# Tuning a helical minibinder against a Bacteroidota sigma-70 factor

The surface covered by this binder is a largely hydrophobic patch between helices, bordered by charged side chains and a loop with exposed backbone. It belongs to a DNA-directed RNA polymerase sigma-70 factor from Bacteroidota. Nothing here was measured: every structure and outcome is a prediction.

Target sequence: MFTTFYSPLFLFAKSMIKSKESAEEIVSDVFIRIWERRRQLEKIENLKVYLYVSVRNAALNHLSQQKRTGTNPLEEFHAEFTSIYFDPEQLLITADMLAFIKKAIDQLPPKCKIIFKLVKEDGLKYREVAEILNLSVKTVENQVAIALQKIGNTVSFDVDKTIPFSVKNHS

Starting binder, 71 residues: SIEERVEELRYKLESYANLHDFLRDLLAVNPDKMSERAKRLIMEFIDQVGERVMELARELEEAERKLAEEQ

In silico complex, binder last:
Amino acid sequence: MFTTFYSPLFLFAKSMIKSKESAEEIVSDVFIRIWERRRQLEKIENLKVYLYVSVRNAALNHLSQQKRTGTNPLEEFHAEFTSIYFDPEQLLITADMLAFIKKAIDQLPPKCKIIFKLVKEDGLKYREVAEILNLSVKTVENQVAIALQKIGNTVSFDVDKTIPFSVKNHS
Amino acid sequence: SIEERVEELRYKLESYANLHDFLRDLLAVNPDKMSERAKRLIMEFIDQVGERVMELARELEEAERKLAEEQ
């Protein structure tokens, strides 16, 4: 149970904060607060969203202590699409396709990338992501559509640009 | 432990299921913007990911049975 919630929340915290150690501290502190306030949590309709909002708020407090000015944390996310483990031995698919998809996701603009990650990797609903990030549902919908379009274009371009020469032909 | 194995399988299964859904959405968003070669390769990837999801689901079911027997 704890490991199920910990990993997505840690990755979310880390997407906002460079330091692995600080991200771990933030998530641990959020879990401690939940235990301390457990009576109030019985009133929470969506505990998952509450956890993400709590992590976001703690991360924002951490960033403000670093004297960052005028910066929107959404624009400086270091999100990675990394909780999906591809095991090439078990999938019998070339590493090239996995690399193309990962490259395409990594090239998304920061706001687009974090919204896409929360929806597609973390499995959050559009309405939930809108609440977590303080955005409209329409903004979340638009950003997911933009992300899928950009990823599709990039993957198609990279596949079509693959050099036909093989190591066998050259050697 | 069997509890750790069950948790690992649940996480991996969720990850592959999310990947499967993502790949299907990728094909659906704009089929005219992807080449036939890219579509074919993505469809092959979808099939392999779907097979892996089914394998993980069976492994998880077996591991959950073992956990129940230890209790």

Initially, the binder's first helix lay against target Phe116, Leu148 and Ile151, while its second ran past target Ile93, Met97 and Val159. Each variant was made from, and compared with, the best design so far.

## p.Glu4Ala

The mutation p.Glu4Ala was predicted to be neutral and was not kept. Neither side chain, near the start of helix 1, made steady contact with the target.

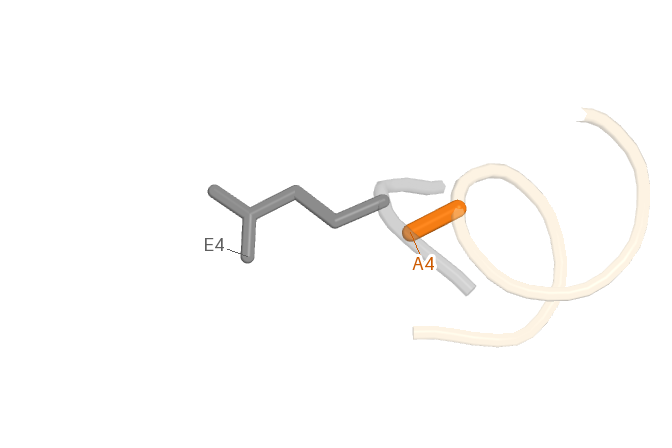
Close-up of p.Glu4Ala, old side chain gray and new orange; target residues, blue in other close-ups, are too distant to appear. Here and below, any dashes link polar atoms that lie close in one sampled model; some don't hold up in repeat predictions, and the text doesn't count them.

## p.Asn18Asp + p.Leu19Gln

Together, p.Asn18Asp + p.Leu19Gln were predicted to destabilize the complex and were dropped. Binder Asn18 had hydrogen-bonded to the backbone of target Glu121, which aspartate, lacking a side-chain donor, did not. Gln19 kept leucine's contact with target Phe86 and added Ile84, but placed a polar amide against hydrophobic groups. Either mutation could be responsible.

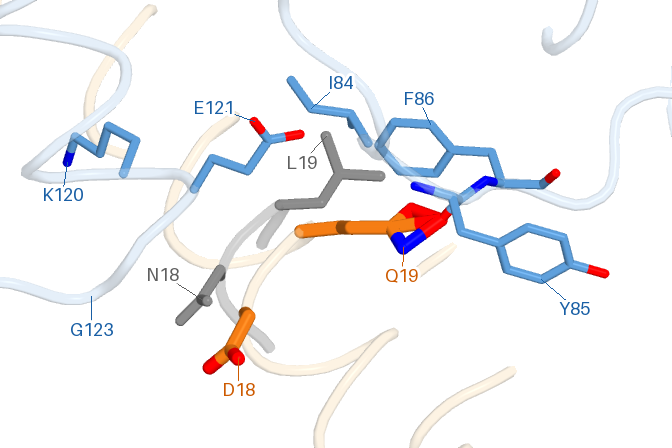
p.Asn18Asp + p.Leu19Gln with target Ile84, Phe86 and Glu121.

## p.Leu41Arg

In helix 2, p.Leu41Arg was predicted to be beneficial and was carried forward. Like leucine, arginine lay against target Met97 and Val159, but it also formed a salt bridge with Asp96. Adding a complementary charge on a long aliphatic stem probably outweighed the hydrogen bond lost between binder Arg52 and target Gln90.

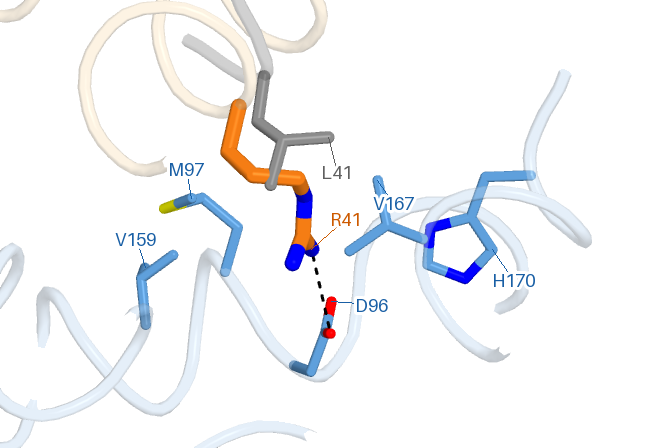
p.Leu41Arg with target Asp96, Met97 and Val159.

## p.Tyr16Asn + p.Glu44Arg

By the model, p.Tyr16Asn + p.Glu44Arg was less likely to bind, and it was discarded. Binder Tyr16 had rested against target Ile84 and Tyr85, whereas the smaller asparagine offered only a hydrogen bond to the Tyr85 backbone. Binder position 44 had no steady contact either way. Lost packing is a plausible cause, though the charge reversal was not tested separately.

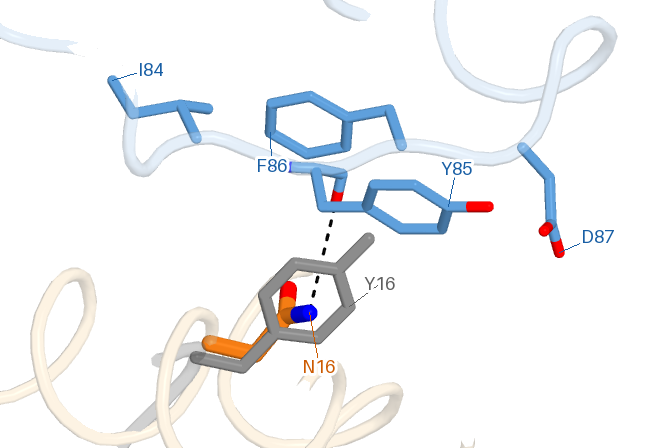
p.Tyr16Asn beside target residues Ile84 to Asp87.

## p.Tyr16Val + p.Phe22Lys

The pair p.Tyr16Val + p.Phe22Lys was predicted to be strongly deleterious and was rejected. Binder Phe22 had nestled among target Ile101, Ile105, Phe116, Lys120, Leu148 and Ile151. The variant could not be placed reliably, so its contacts are unknown. Burying a charge in that pocket would probably be costly, and removing the Tyr16 ring may have contributed.

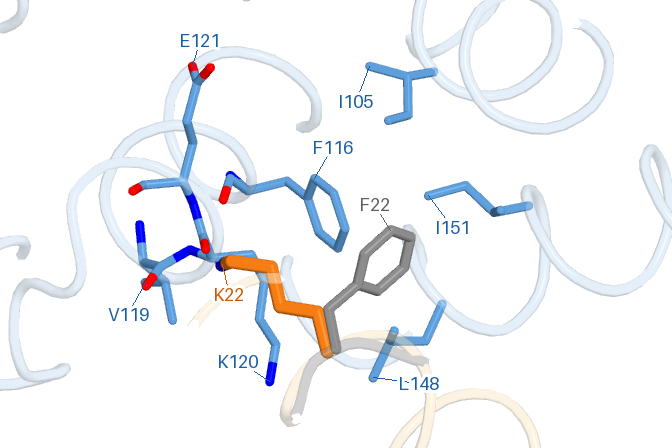
p.Phe22Lys laid onto the earlier design's pose, with target Ile105, Phe116 and Leu148.

## p.Phe45Leu

Predicted to stabilize the complex, p.Phe45Leu joined Arg41 in the best design so far. On helix 2, phenylalanine had contacted target Met97 and Ile101, while leucine met Thr94 and Leu98. The smaller, branched side chain may fit this surface better while keeping it covered.

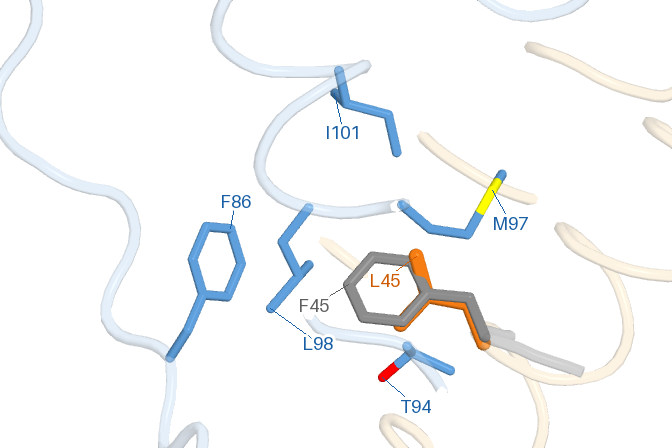
p.Phe45Leu with target Thr94, Met97, Leu98 and Ile101.

## p.Ser15Arg

With p.Ser15Arg, the predicted effect was neutral, so the best design so far stood. Serine on helix 1 had grazed target Tyr85, and arginine, despite its length, only brushed Ile84 and Tyr85.

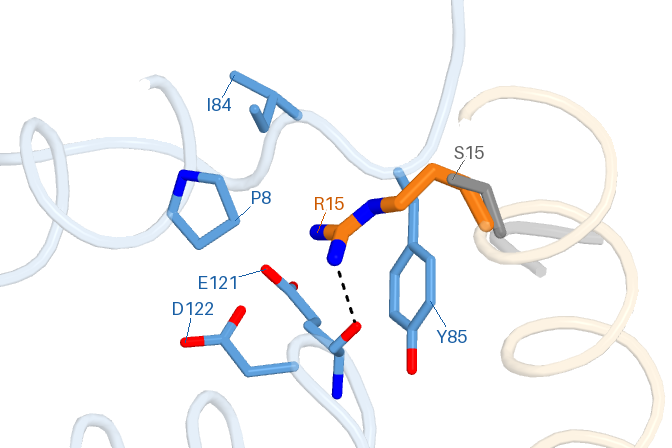
p.Ser15Arg near target Ile84, Tyr85 and Glu121.

## p.Ile42Tyr

The variant p.Ile42Tyr was far less likely to bind, by the model, and was dropped. Isoleucine had lightly touched target Met97 and Val155. Tyrosine engaged Met97 more fully, but binder Met34 lost target Gly152, and binder Arg37 lost target Ile163. The bulky ring may have shifted helix 2 at the expense of those contacts.

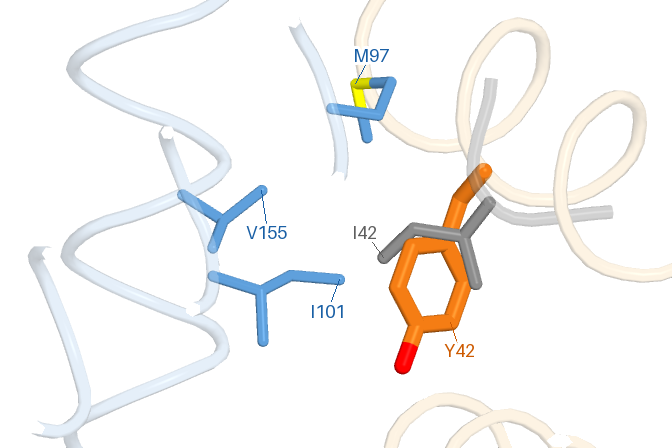
p.Ile42Tyr with target Met97, Ile101 and Val155.

## p.Glu55Gln

Farther along helix 2, p.Glu55Gln was predicted to be neutral and was not retained. Neither the acid nor the amide had a lasting partner on the target.

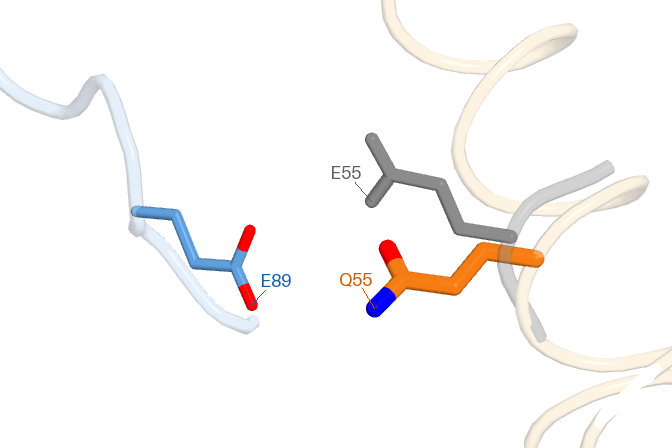
p.Glu55Gln with target Glu89.

## p.Arg37Leu + p.Ala38Thr

Combining p.Arg37Leu + p.Ala38Thr left the design about as likely to bind, by the model, and neither was kept. Leucine gave up arginine's hydrogen bond to the target Val159 backbone but still lay against Val159 and Ile163. Threonine, like alanine, contacted target Ser156 and Val159. Preserved packing may explain the tolerance.

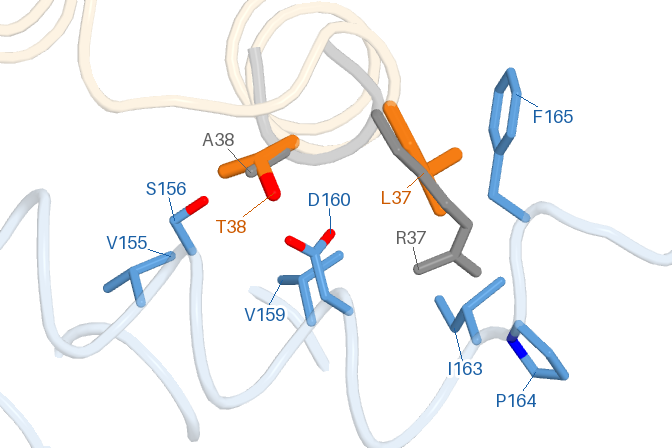
p.Arg37Leu + p.Ala38Thr with target Ser156, Val159 and Ile163.

## p.Ser15Arg + p.Tyr16Arg

The pair p.Ser15Arg + p.Tyr16Arg was predicted to stabilize the complex, and both were carried forward. Where serine had only skimmed target Tyr85, Arg15 contacted Ile84 and Glu121, hydrogen-bonding to the latter's backbone. Binder Tyr16 had by now been touching target Phe86 and bonding to the Asp87 backbone; Arg16 bonded to the backbones of Ile84, Tyr85 and Asp87.

Arginine's guanidinium group suits a run of exposed carbonyls. Since p.Ser15Arg alone had been neutral, the gain probably came from Arg16 or from the two acting together.

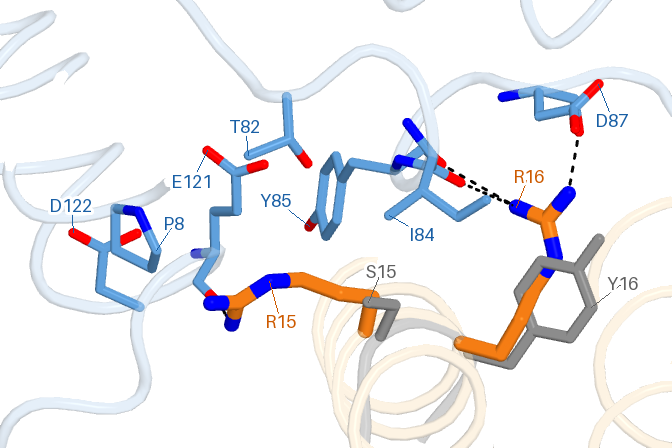
p.Ser15Arg + p.Tyr16Arg with target Ile84, Tyr85, Asp87 and Glu121.

## p.Ile42Leu

The prediction for p.Ile42Leu was neutral, and isoleucine stayed. Glancing contacts with target Met97 and Val155 became equally light ones with Met97 and Ile101. Unlike tyrosine, leucine matches isoleucine in volume, which supports a size limit here.

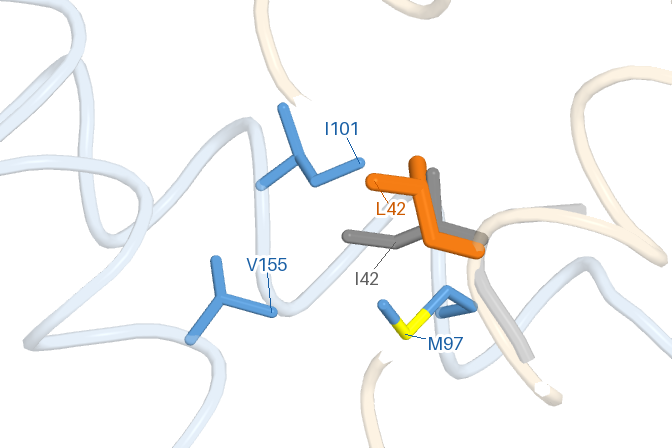
p.Ile42Leu with target Met97, Ile101 and Val155.

## p.Phe22Asp + p.Val49Arg

Introducing p.Phe22Asp + p.Val49Arg was predicted to destabilize the complex severely, and the variant was discarded. No trustworthy bound arrangement emerged. Binder Val49 had only grazed target Leu91, so replacing the pocket-filling Phe22 with a carboxylate is the likelier cause, although the pairing prevents a firm assignment.

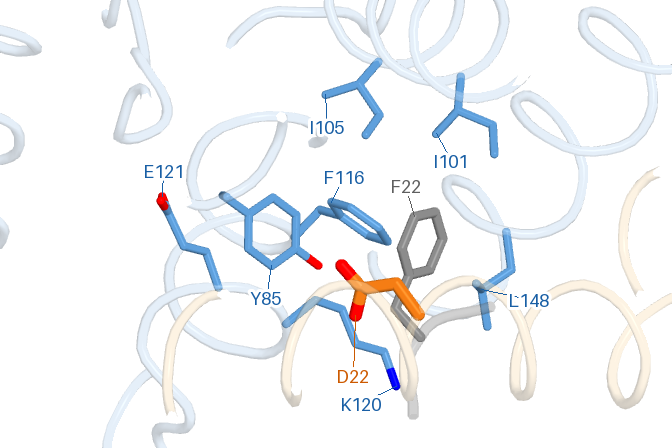
p.Phe22Asp laid onto the earlier design's pose, with target Ile101, Ile105 and Phe116.

## p.Leu45Ser

The mutation p.Leu45Ser was predicted to be deleterious, so leucine remained. It had covered target Thr94, Met97 and Leu98, whereas serine scarcely reached Met97. Binder Arg16 also lost its bonds to target Ile84 and Asp87. Shrinking phenylalanine to leucine had helped, but serine was apparently too small or too polar.

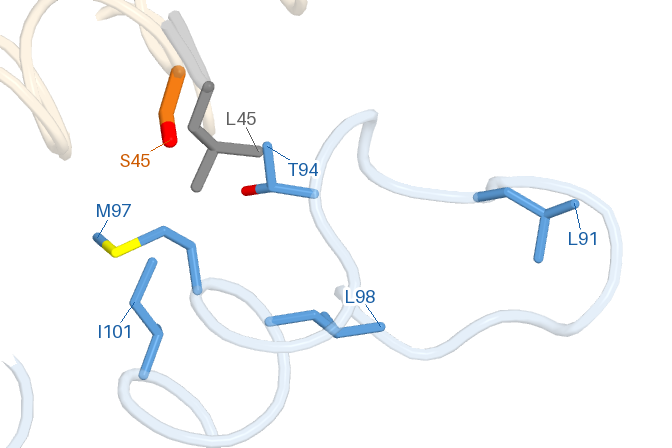
p.Leu45Ser with target Thr94, Met97 and Leu98.

## p.Ala38Val

By the model, p.Ala38Val was neither more nor less likely to bind, and it was set aside. Valine retained alanine's contacts with target Ser156 and Val159. The binder's loop lost contacts with target Leu148 and Ser156, perhaps offset by binder Leu26 reaching target Ile101.

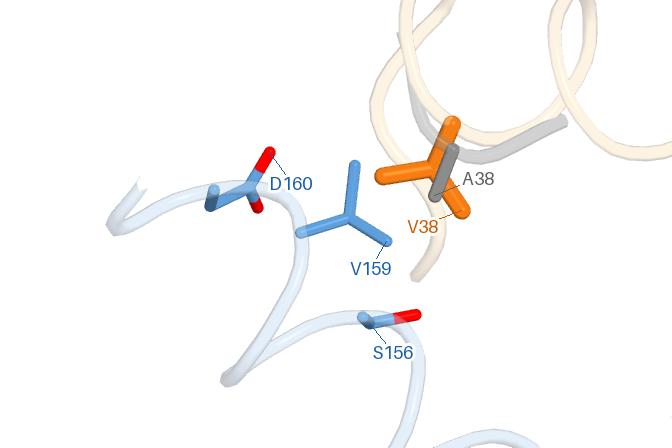
p.Ala38Val with target Ser156, Val159 and Asp160.

## p.Arg15His

Back on helix 1, p.Arg15His was predicted to be neutral and was not adopted. Histidine still touched target Ile84 and Glu121 and added Tyr85, but lacked the bond to the Glu121 backbone, suggesting that this bond was dispensable.

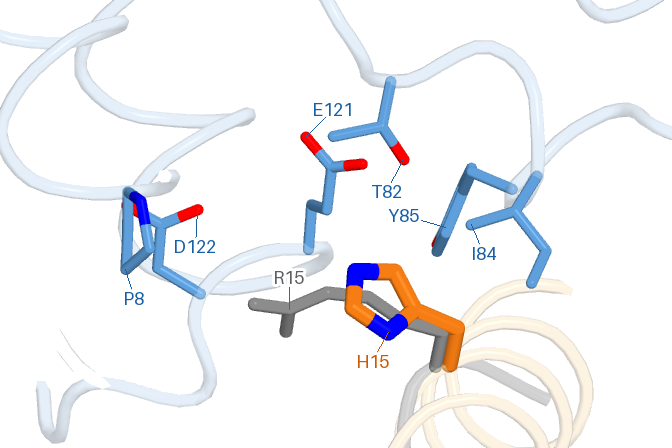
p.Arg15His with target Ile84, Tyr85 and Glu121.

## p.Arg37Asp

The variant p.Arg37Asp was predicted to destabilize the complex and was rejected. Arginine had lain along target Val159 and Ile163, hydrogen-bonding to Thr162 and the Val159 backbone. Aspartate hardly reached Val159. Because leucine had been tolerated alongside p.Ala38Thr, lost packing or repulsion from target Asp160 seems a better explanation than lost hydrogen bonds.

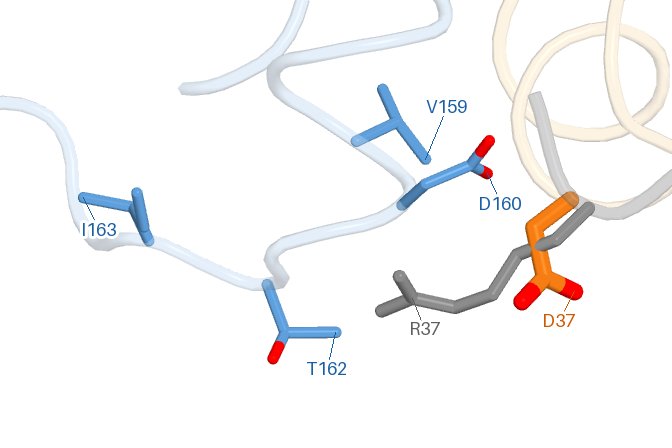
p.Arg37Asp with target Val159, Asp160, Thr162 and Ile163.

## The final design: p.Ser15Arg + p.Tyr16Arg + p.Leu41Arg + p.Phe45Leu

The overall best design carried these four mutations. By the model, it was far more likely to bind than the starting design, and its interface was predicted with confidence.

Final sequence: SIEERVEELRYKLERRANLHDFLRDLLAVNPDKMSERAKRRIMELIDQVGERVMELARELEEAERKLAEEQ

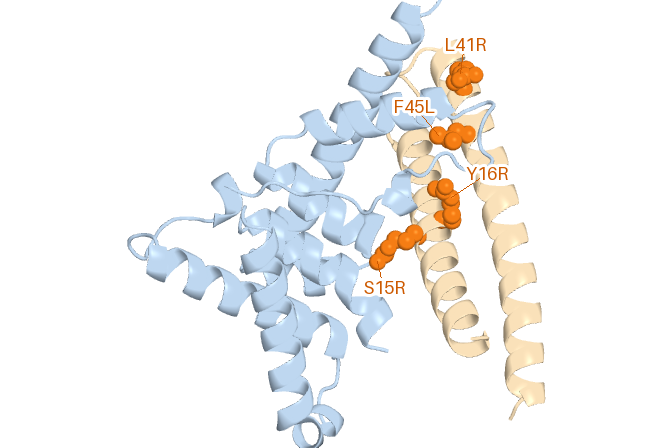
The final complex, target pale blue and binder pale orange, with side chains that differ from the start as orange spheres.

## What this target wants from a binder

The predictions favor a hydrophobic core, with binder Phe22 in the pocket around target Phe116, and binder Leu26 and Val29, never varied, against target Leu148. On helix 2, they favor medium aliphatic side chains: leucine at 45, and isoleucine or leucine at 42.

Around that core, they favor long side chains. Binder Arg41 pairs with target Asp96, and binder Arg16, accompanied by arginine or histidine at 15, bonds to the target backbone from Ile84 to Asp87. Binder position 37 appears to need enough reach to cover target Val159 and Ile163.

On the binder, the predictions argue against tyrosine at 42, serine at 45 and aspartate at 37. From paired mutations only, they also disfavor a charge at 22, Asp18 with Gln19, and Asn16 with Arg44. Mutations at positions 4 and 55, outside the interface, offered no predicted gain.